# Nanobody design against a Pseudomonas pyridoxamine 5'-phosphate oxidase family protein

Target sequence: MIEITADMEVIIKQAILSSVVTFNENGTPNVSLKASLTVVSGGLYFIDIASPQTILNLRLNPAVEINVIDITQRRGYRFKGRALILLSNEDEFLVIANWVRAANGPEHPVHHVIKIEATSITPLLSPARVYGQSSSKSK

Starting nanobody, numbered sequentially along the chain: DVQLQASGGGSVQAGGSLRLSCVASQNILDLLYMGWYRQVPGSQRERVALISEVLIDYAGSVEGRFTISRDNAKNSIYLQMNNLKPEDSAVYYCRAFRGRSYWGQGTQVTVSS

This is the structural model for those sequences.
Amino acid sequence: MIEITADMEVIIKQAILSSVVTFNENGTPNVSLKASLTVVSGGLYFIDIASPQTILNLRLNPAVEINVIDITQRRGYRFKGRALILLSNEDEFLVIANWVRAANGPEHPVHHVIKIEATSITPLLSPARVYGQSSSKSK
Amino acid sequence: DVQLQASGGGSVQAGGSLRLSCVASQNILDLLYMGWYRQVPGSQRERVALISEVLIDYAGSVEGRFTISRDNAKNSIYLQMNNLKPEDSAVYYCRAFRGRSYWGQGTQVTVSS
Repeated sequence: MIEITADMEVIIKQAILSSVVTFNENGTPNVSLKASLTVVSGGLYFIDIASPQTILNLRLNPAVEINVIDITQRRGYRFKGRALILLSNEDEFLVIANWVRAANGPEHPVHHVIKIEATSITPLLSPARVYGQSSSKSK
Repeated sequence: DVQLQASGGGSVQAGGSLRLSCVASQNILDLLYMGWYRQVPGSQRERVALISEVLIDYAGSVEGRFTISRDNAKNSIYLQMNNLKPEDSAVYYCRAFRGRSYWGQGTQVTVSS
């Protein structure tokens, strides 16, 4: 299992949205924006309230990519891996749902809890950020 | 990997008490949760009690009689079992969860009527 680093946690918290990419049955991509990506005790999760296509896709093919970007720093991370839709009778679901409610209020809806088993994590760096900062010749 | 060592099982008469202990090989503050589960031969393992930073939860059949607790300095959880009944007889397993489950060996609890 790939370790979620402290910097990744910071970036996830600073990002307002994450992009969750799944495969449609016909092989075309589907992208859903999620505000709920979070790290709890080294595990990576998001909750879903209103993305039925994302949930359908993950039931058929668990392959997933998630991008998070800190717009201010113009950097982020790409998480590639497999998604697990937790069953509501699982202890992991219960604990994560309660983490979400502790953070957002006791009536916050938790329809699906999706666990991400990352197989690859790579940094995302904006070429424009690097290019704009490489003005050393003008110094 | 988390290694778990459970202890404290034994035989008691109905109405008696036992205290189970489970020691983890790593800092339990890094775990998503720990818990106690029990299994009677031929049945599925069932949750008895669960403890995390945000939740303590009990099976309805043990609520009010059992208390789960943890001691972070000793990397341990405990199950205080009071007013034991014959239907509490089972092998009790400690579980820790961080990305996956880690299970202890189990300890037998036998309650005679």

All structures and binding effects here are computed by a model, not measured.

## Trial 1

L32F is predicted to impair binding severely, so the starting design remains the incumbent. In CDR1, L32 lies against target V40, S41, V95 and I96, between a strand and a helix. With phenylalanine the model finds no reliable pose, which suggests that this mostly hydrophobic space cannot take a larger, rigid ring.

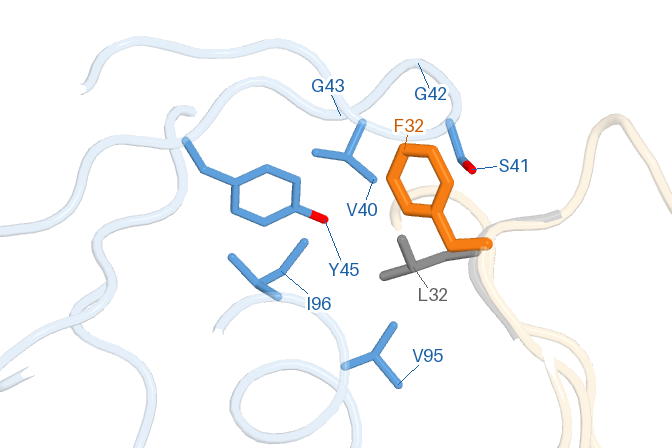
L32F overlaid on the earlier pose near target V40, S41, V95 and I96, with the old side chain gray, the new one orange and target residues blue. Dashes in these pictures mark polar contacts in a single prediction; a bond that most other predictions lack is treated as absent in the text.

## Trial 2

Y33R is strongly disfavored by the calculation. The CDR1 tyrosine rests on D91 and V95 of the target helix, while the arginine variant has no dependable placement. Arginine could in principle pair with the aspartate, but it probably replaces the ring's flat packing surface poorly.

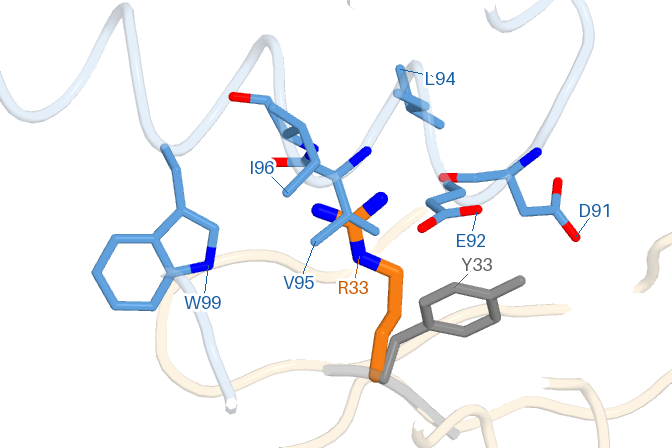
Y33R overlaid on the earlier pose beside target D91, E92 and V95.

## Trial 3

With L31Y/Y33I/L55N/G99F, predicted binding is much weaker. The changes touch all three CDRs: in the incumbent, L31 and G99 make backbone hydrogen bonds to target S41 and K115, while Y33 and L55 lie on the target helix. The variant's pose is too uncertain to show which change does the damage.

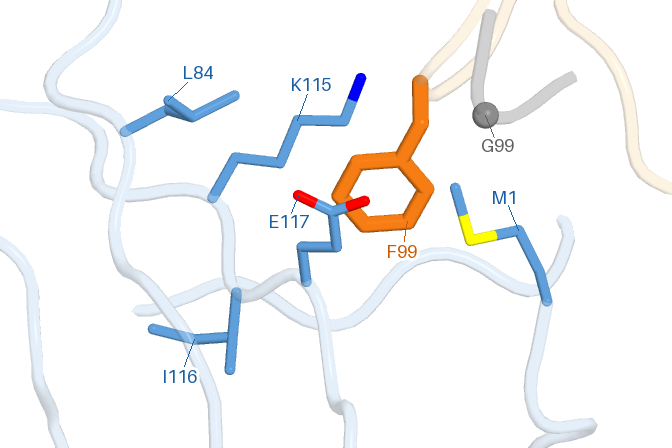
G99F with target M1, K115 and E117.

## Trial 4

D30S/L32S is far inferior by the score and yields no trustworthy pose. In CDR1, D30 only grazes target S41, whereas L32 sits among hydrophobic target side chains. A small polar serine would leave that space underfilled, making L32S the likelier cause, though it is not tested alone.

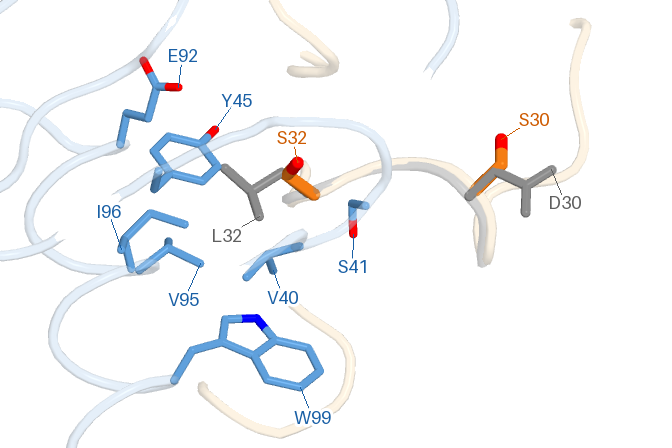
L32S and D30S overlaid on the earlier pose near target V40, S41, V95 and I96.

## Trial 5

R98K/G99L is predicted to improve binding and becomes the incumbent. In CDR3, R98 only brushes target S41 and G42, but K98 forms a salt bridge with target E3. L99 keeps the backbone hydrogen bond to target K115 and adds packing against M1 and E3, which glycine has no side chain to provide. Either new interaction with the target's N-terminus, or both, could account for the gain.

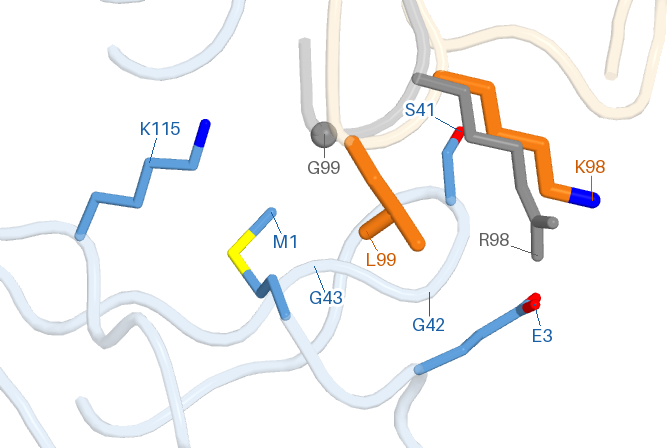
G99L and R98K with target M1, E3 and K115.

## Trial 6

The modelled interaction gets much weaker with L32E/L50M/V54L/F97L, and no credible pose emerges. In the incumbent, L50 and V54 of CDR2 and F97 of CDR3 all lie along the target helix. Putting a charge in the hydrophobic surroundings of L32 is a plausible cause, but the other changes may contribute.

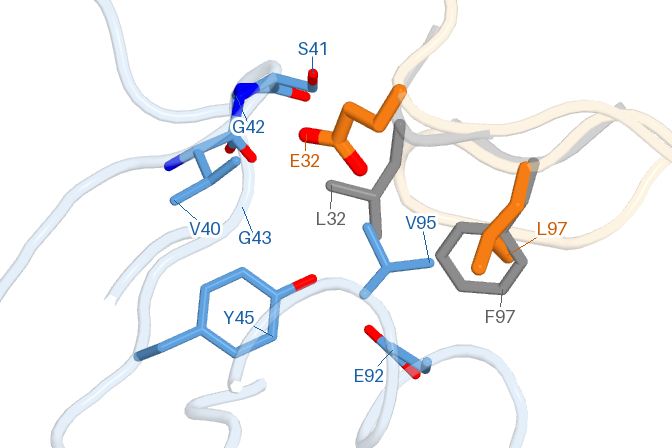
L32E and F97L overlaid on the earlier pose near target V40, Y45, E92 and V95.

## Trial 7

D30E/Y33H/L50R/D57N makes predicted binding far weaker. The incumbent's Y33 and L50 both cover target D91 and V95, and D57 in CDR2 touches target L94. Histidine and arginine would make the cover over V95 more polar, but the model cannot place the variant reliably enough to check this.

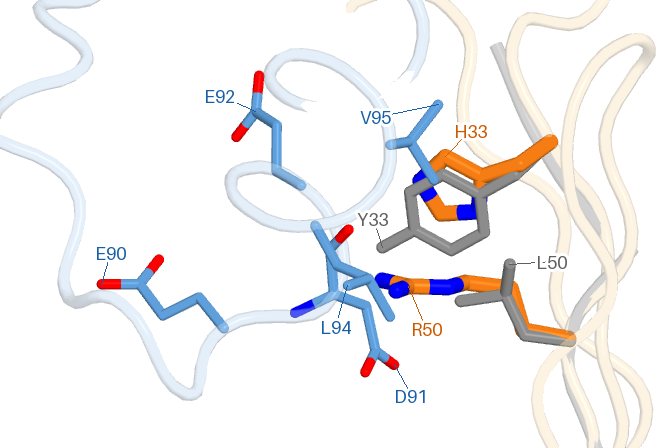
L50R and Y33H overlaid on the earlier pose near target D91, E92, L94 and V95.

## Trial 8

The calculation heavily disfavors L31S/S52T/L55I/F97H. In the incumbent, CDR2 residue S52 meets target V95, L55 meets L94 and N98, and F97 meets E92. Threonine and isoleucine are conservative replacements, yet the variant has no dependable pose, and the cause remains open.

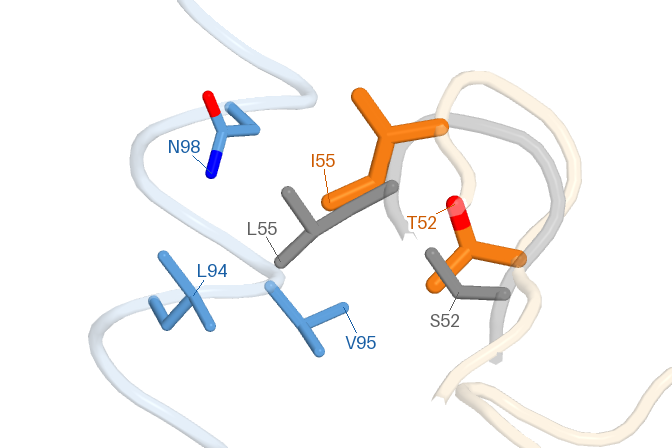
L55I and S52T with target L94, V95 and N98.

## Trial 9

Y33F is superior by the score and joins R98K/G99L in the incumbent. Both rings contact target D91, E92 and V95, so the contacts do not explain the gain. Only the hydroxyl is removed, which suggests that the ring is the useful part here.

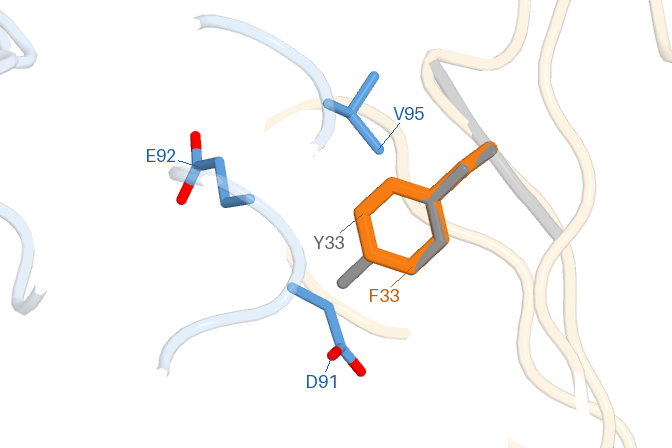
Y33F with target D91, E92 and V95.

## Trial 10

L31F/E53Y/V54Q/L99M is predicted to impair binding greatly. F31 loses the backbone hydrogen bond that L31 makes to target S41. In CDR2, Y53 gives up the contact E53 has with target W99, and Q54 keeps W99 but loses N98. M99 retains the leucine's contacts, so the losses in CDR1 and CDR2 are the likelier explanation.

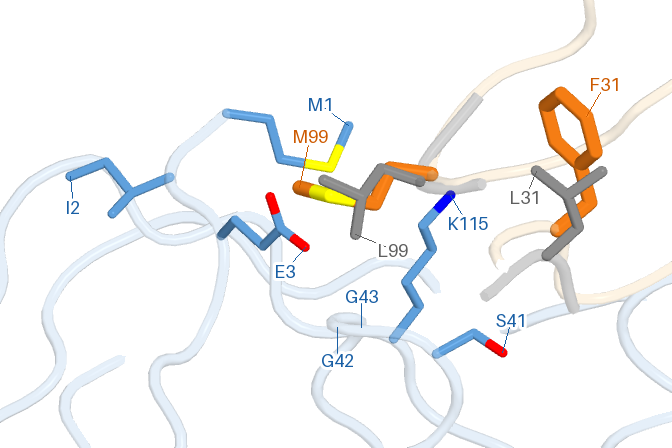
L99M and L31F with target M1, E3, S41 and K115.

## Trial 11

With D30E/F33Y/L55D/D57F, the modelled interaction gets far weaker. D55 hydrogen-bonds to target N98, but neither it nor F57 keeps the earlier contact with target L94. The restored Y33 does not reach target E92, L50 loses target V95, and E30 stays peripheral.

New contacts, from framework R47 to the backbone of target N89 and from V54 to target A102, do not compensate. Reduced packing on the helix's hydrophobic side chains may be the main cost.

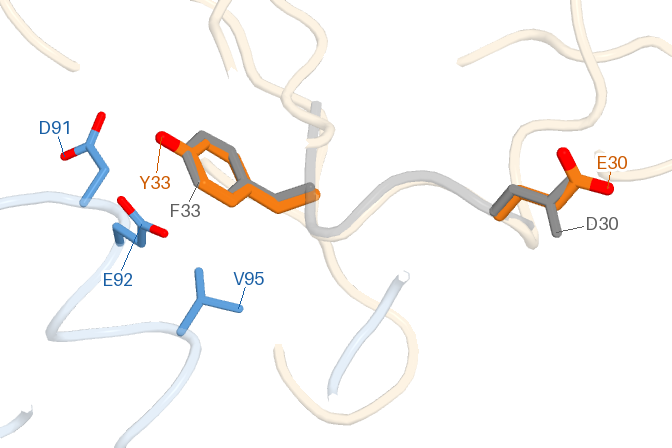
F33Y and D30E with target D91, E92 and V95.

## Trial 12

F33Y/L55V/R95K/F97N is favored by the calculation and becomes the incumbent, with R98K/G99L retained. V55 trades the leucine's contact with target L94 for one with V95 and still touches N98. In CDR3, K95 preserves the arginine's salt bridge to target D91. Neither Y33 nor N97 holds the earlier contact with target E92, but L32 now reaches it.

Closer packing around target V95 may help, although no change is isolated. Since Y33F is favorable alone in trial 9, the return to tyrosine may simply be carried along by the others.

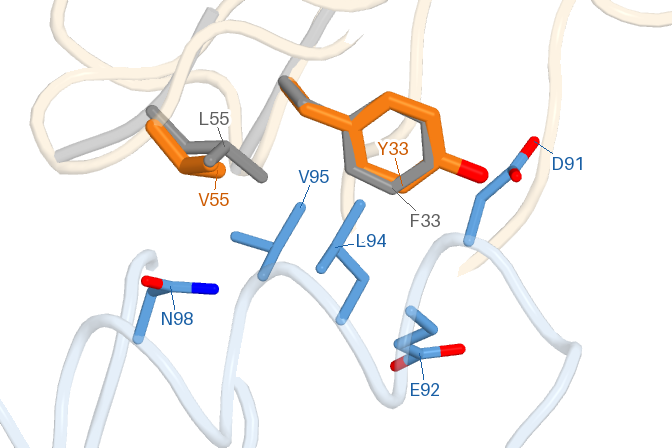
F33Y and L55V with target D91, L94, V95 and N98.

## Trial 13

Predicted binding is weaker with L32I/E53D. I32 keeps target V40 and V95 and gains Y45, but loses S41, E92 and I96. The shorter D53 hardly reaches target W99. Elsewhere, Y33 gains target E92, while L50 loses V95 and K95 loses its salt bridge to D91. Small changes in branching and length appear to shift the fit across the interface.

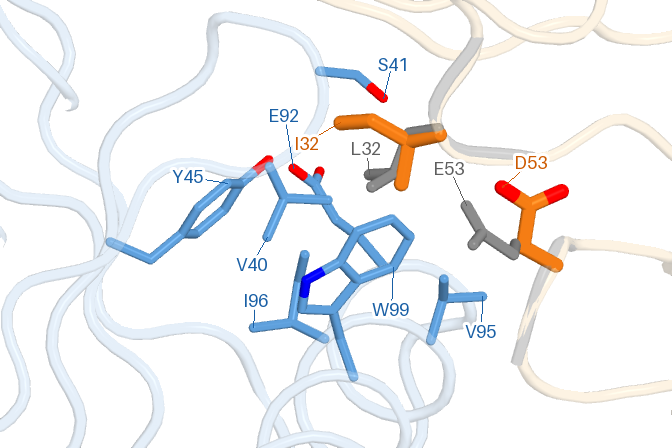
L32I and E53D with target V40, Y45, V95, I96 and W99.

## Trial 14

D30Y leaves predicted binding about the same, and the incumbent stays. Aspartate and tyrosine both make only glancing contact with target S41. This CDR1 position seems to lie at the rim, where a ring finds little to pack against.

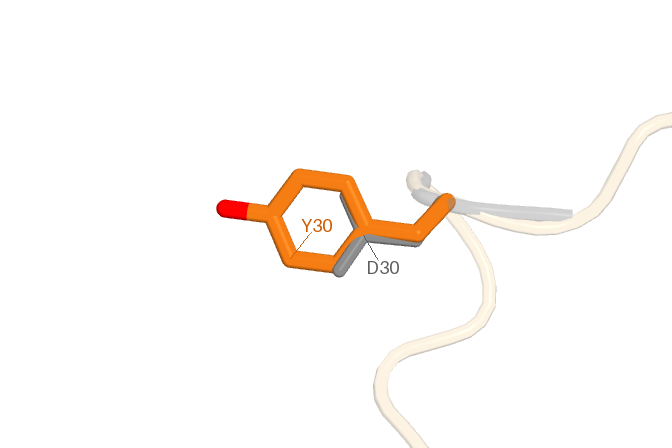
D30Y, with no target residue close enough to be drawn.

## Trial 15

D30W/L31K is far inferior by the score. W30 remains at the rim, while K31 loses the leucine's backbone hydrogen bond to target S41. Given the tolerance for tyrosine at position 30, L31K is the stronger suspect, perhaps because it shifts the CDR1 backbone. An effect of the bulkier tryptophan cannot be excluded.

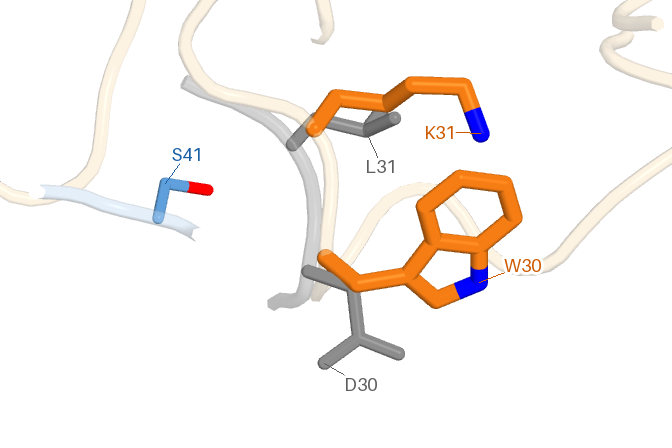
L31K and D30W with target S41.

## Trial 16

S52M/V55N makes the modelled interaction much weaker. M52 keeps target V95 and extends to N98, while N55 hydrogen-bonds to N98 but gives up V95. As in trial 11, L50 also loses target V95 and V54 gains A102. A polar residue at position 55 again seems a poor exchange for hydrophobic packing, though the larger methionine may also displace CDR2.

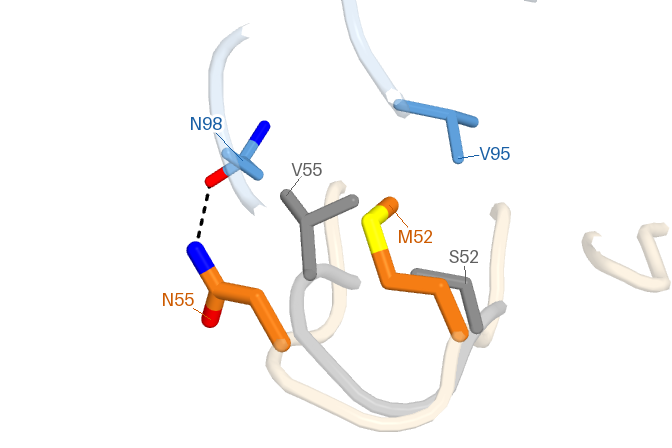
V55N and S52M with target V95 and N98.

## Trial 17

L31I/Y33K/E53R/V54L is predicted to impair binding sharply. It replaces the ring over target D91 and V95 with a flexible cation, and alters the residues that meet target S41, N98 and W99. Without a reliable pose the cause is uncertain, although Y33K resembles the damaging Y33R of trial 2.

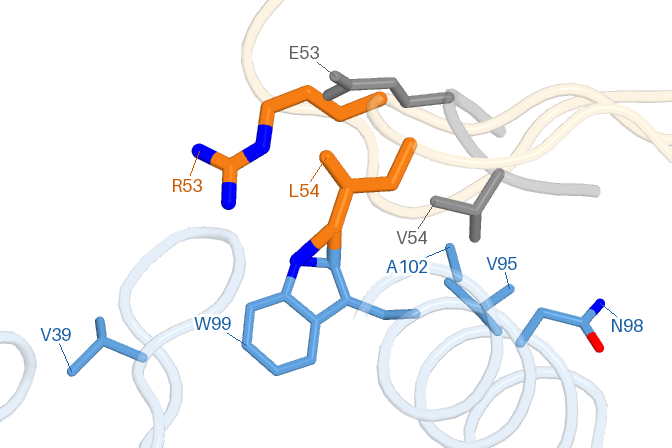
V54L and E53R with target V95, N98, W99 and A102.

## Final design and what the predictions favor

The best design is the incumbent from trial 12, which differs from the start by L55V/R95K/F97N/R98K/G99L. Its predicted binding is much stronger than the starting design's, and its interface is modelled with confidence.

Final sequence: DVQLQASGGGSVQAGGSLRLSCVASQNILDLLYMGWYRQVPGSQRERVALISEVVIDYAGSVEGRFTISRDNAKNSIYLQMNNLKPEDSAVYYCKANKLRSYWGQGTQVTVSS

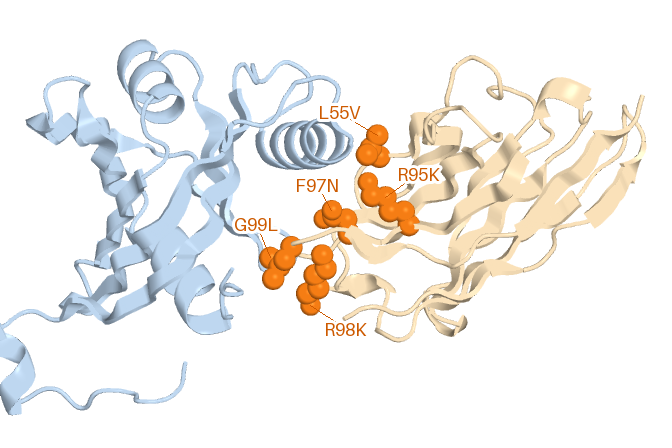
The whole final complex, with the target pale blue, the nanobody pale orange and side chains that differ from the start as orange spheres.

The predictions favor close, mostly hydrophobic packing around V95 on the target helix. Leucine is the best residue tried at binder position 32, where it also reaches target V40 and I96. Position 33 suits phenylalanine or tyrosine. L50, S52 and V55 complete this patch, while E53 and V54 meet target W99 and D57 touches L94.

Polar contacts flank the packing. Target D91 takes salt bridges from binder R47 and K95 and a hydrogen bond from framework Y37, and the backbone of L31 bonds to target S41. At the target's N-terminus, the favored pairing is a lysine at binder position 98 for E3 and a leucine at 99, which packs on M1 and keeps the backbone bond to K115. Binder position 30 contributes little, and the ring at 97 is dispensable in the final combination.

The clearest changes to avoid are phenylalanine at binder position 32 and arginine at 33, each strongly disfavored alone. On the less direct evidence of combined changes, the predictions also argue against polar residues at 32 or 55, replacing L31, and trading contact with target L94 or V95 for a hydrogen bond to N98.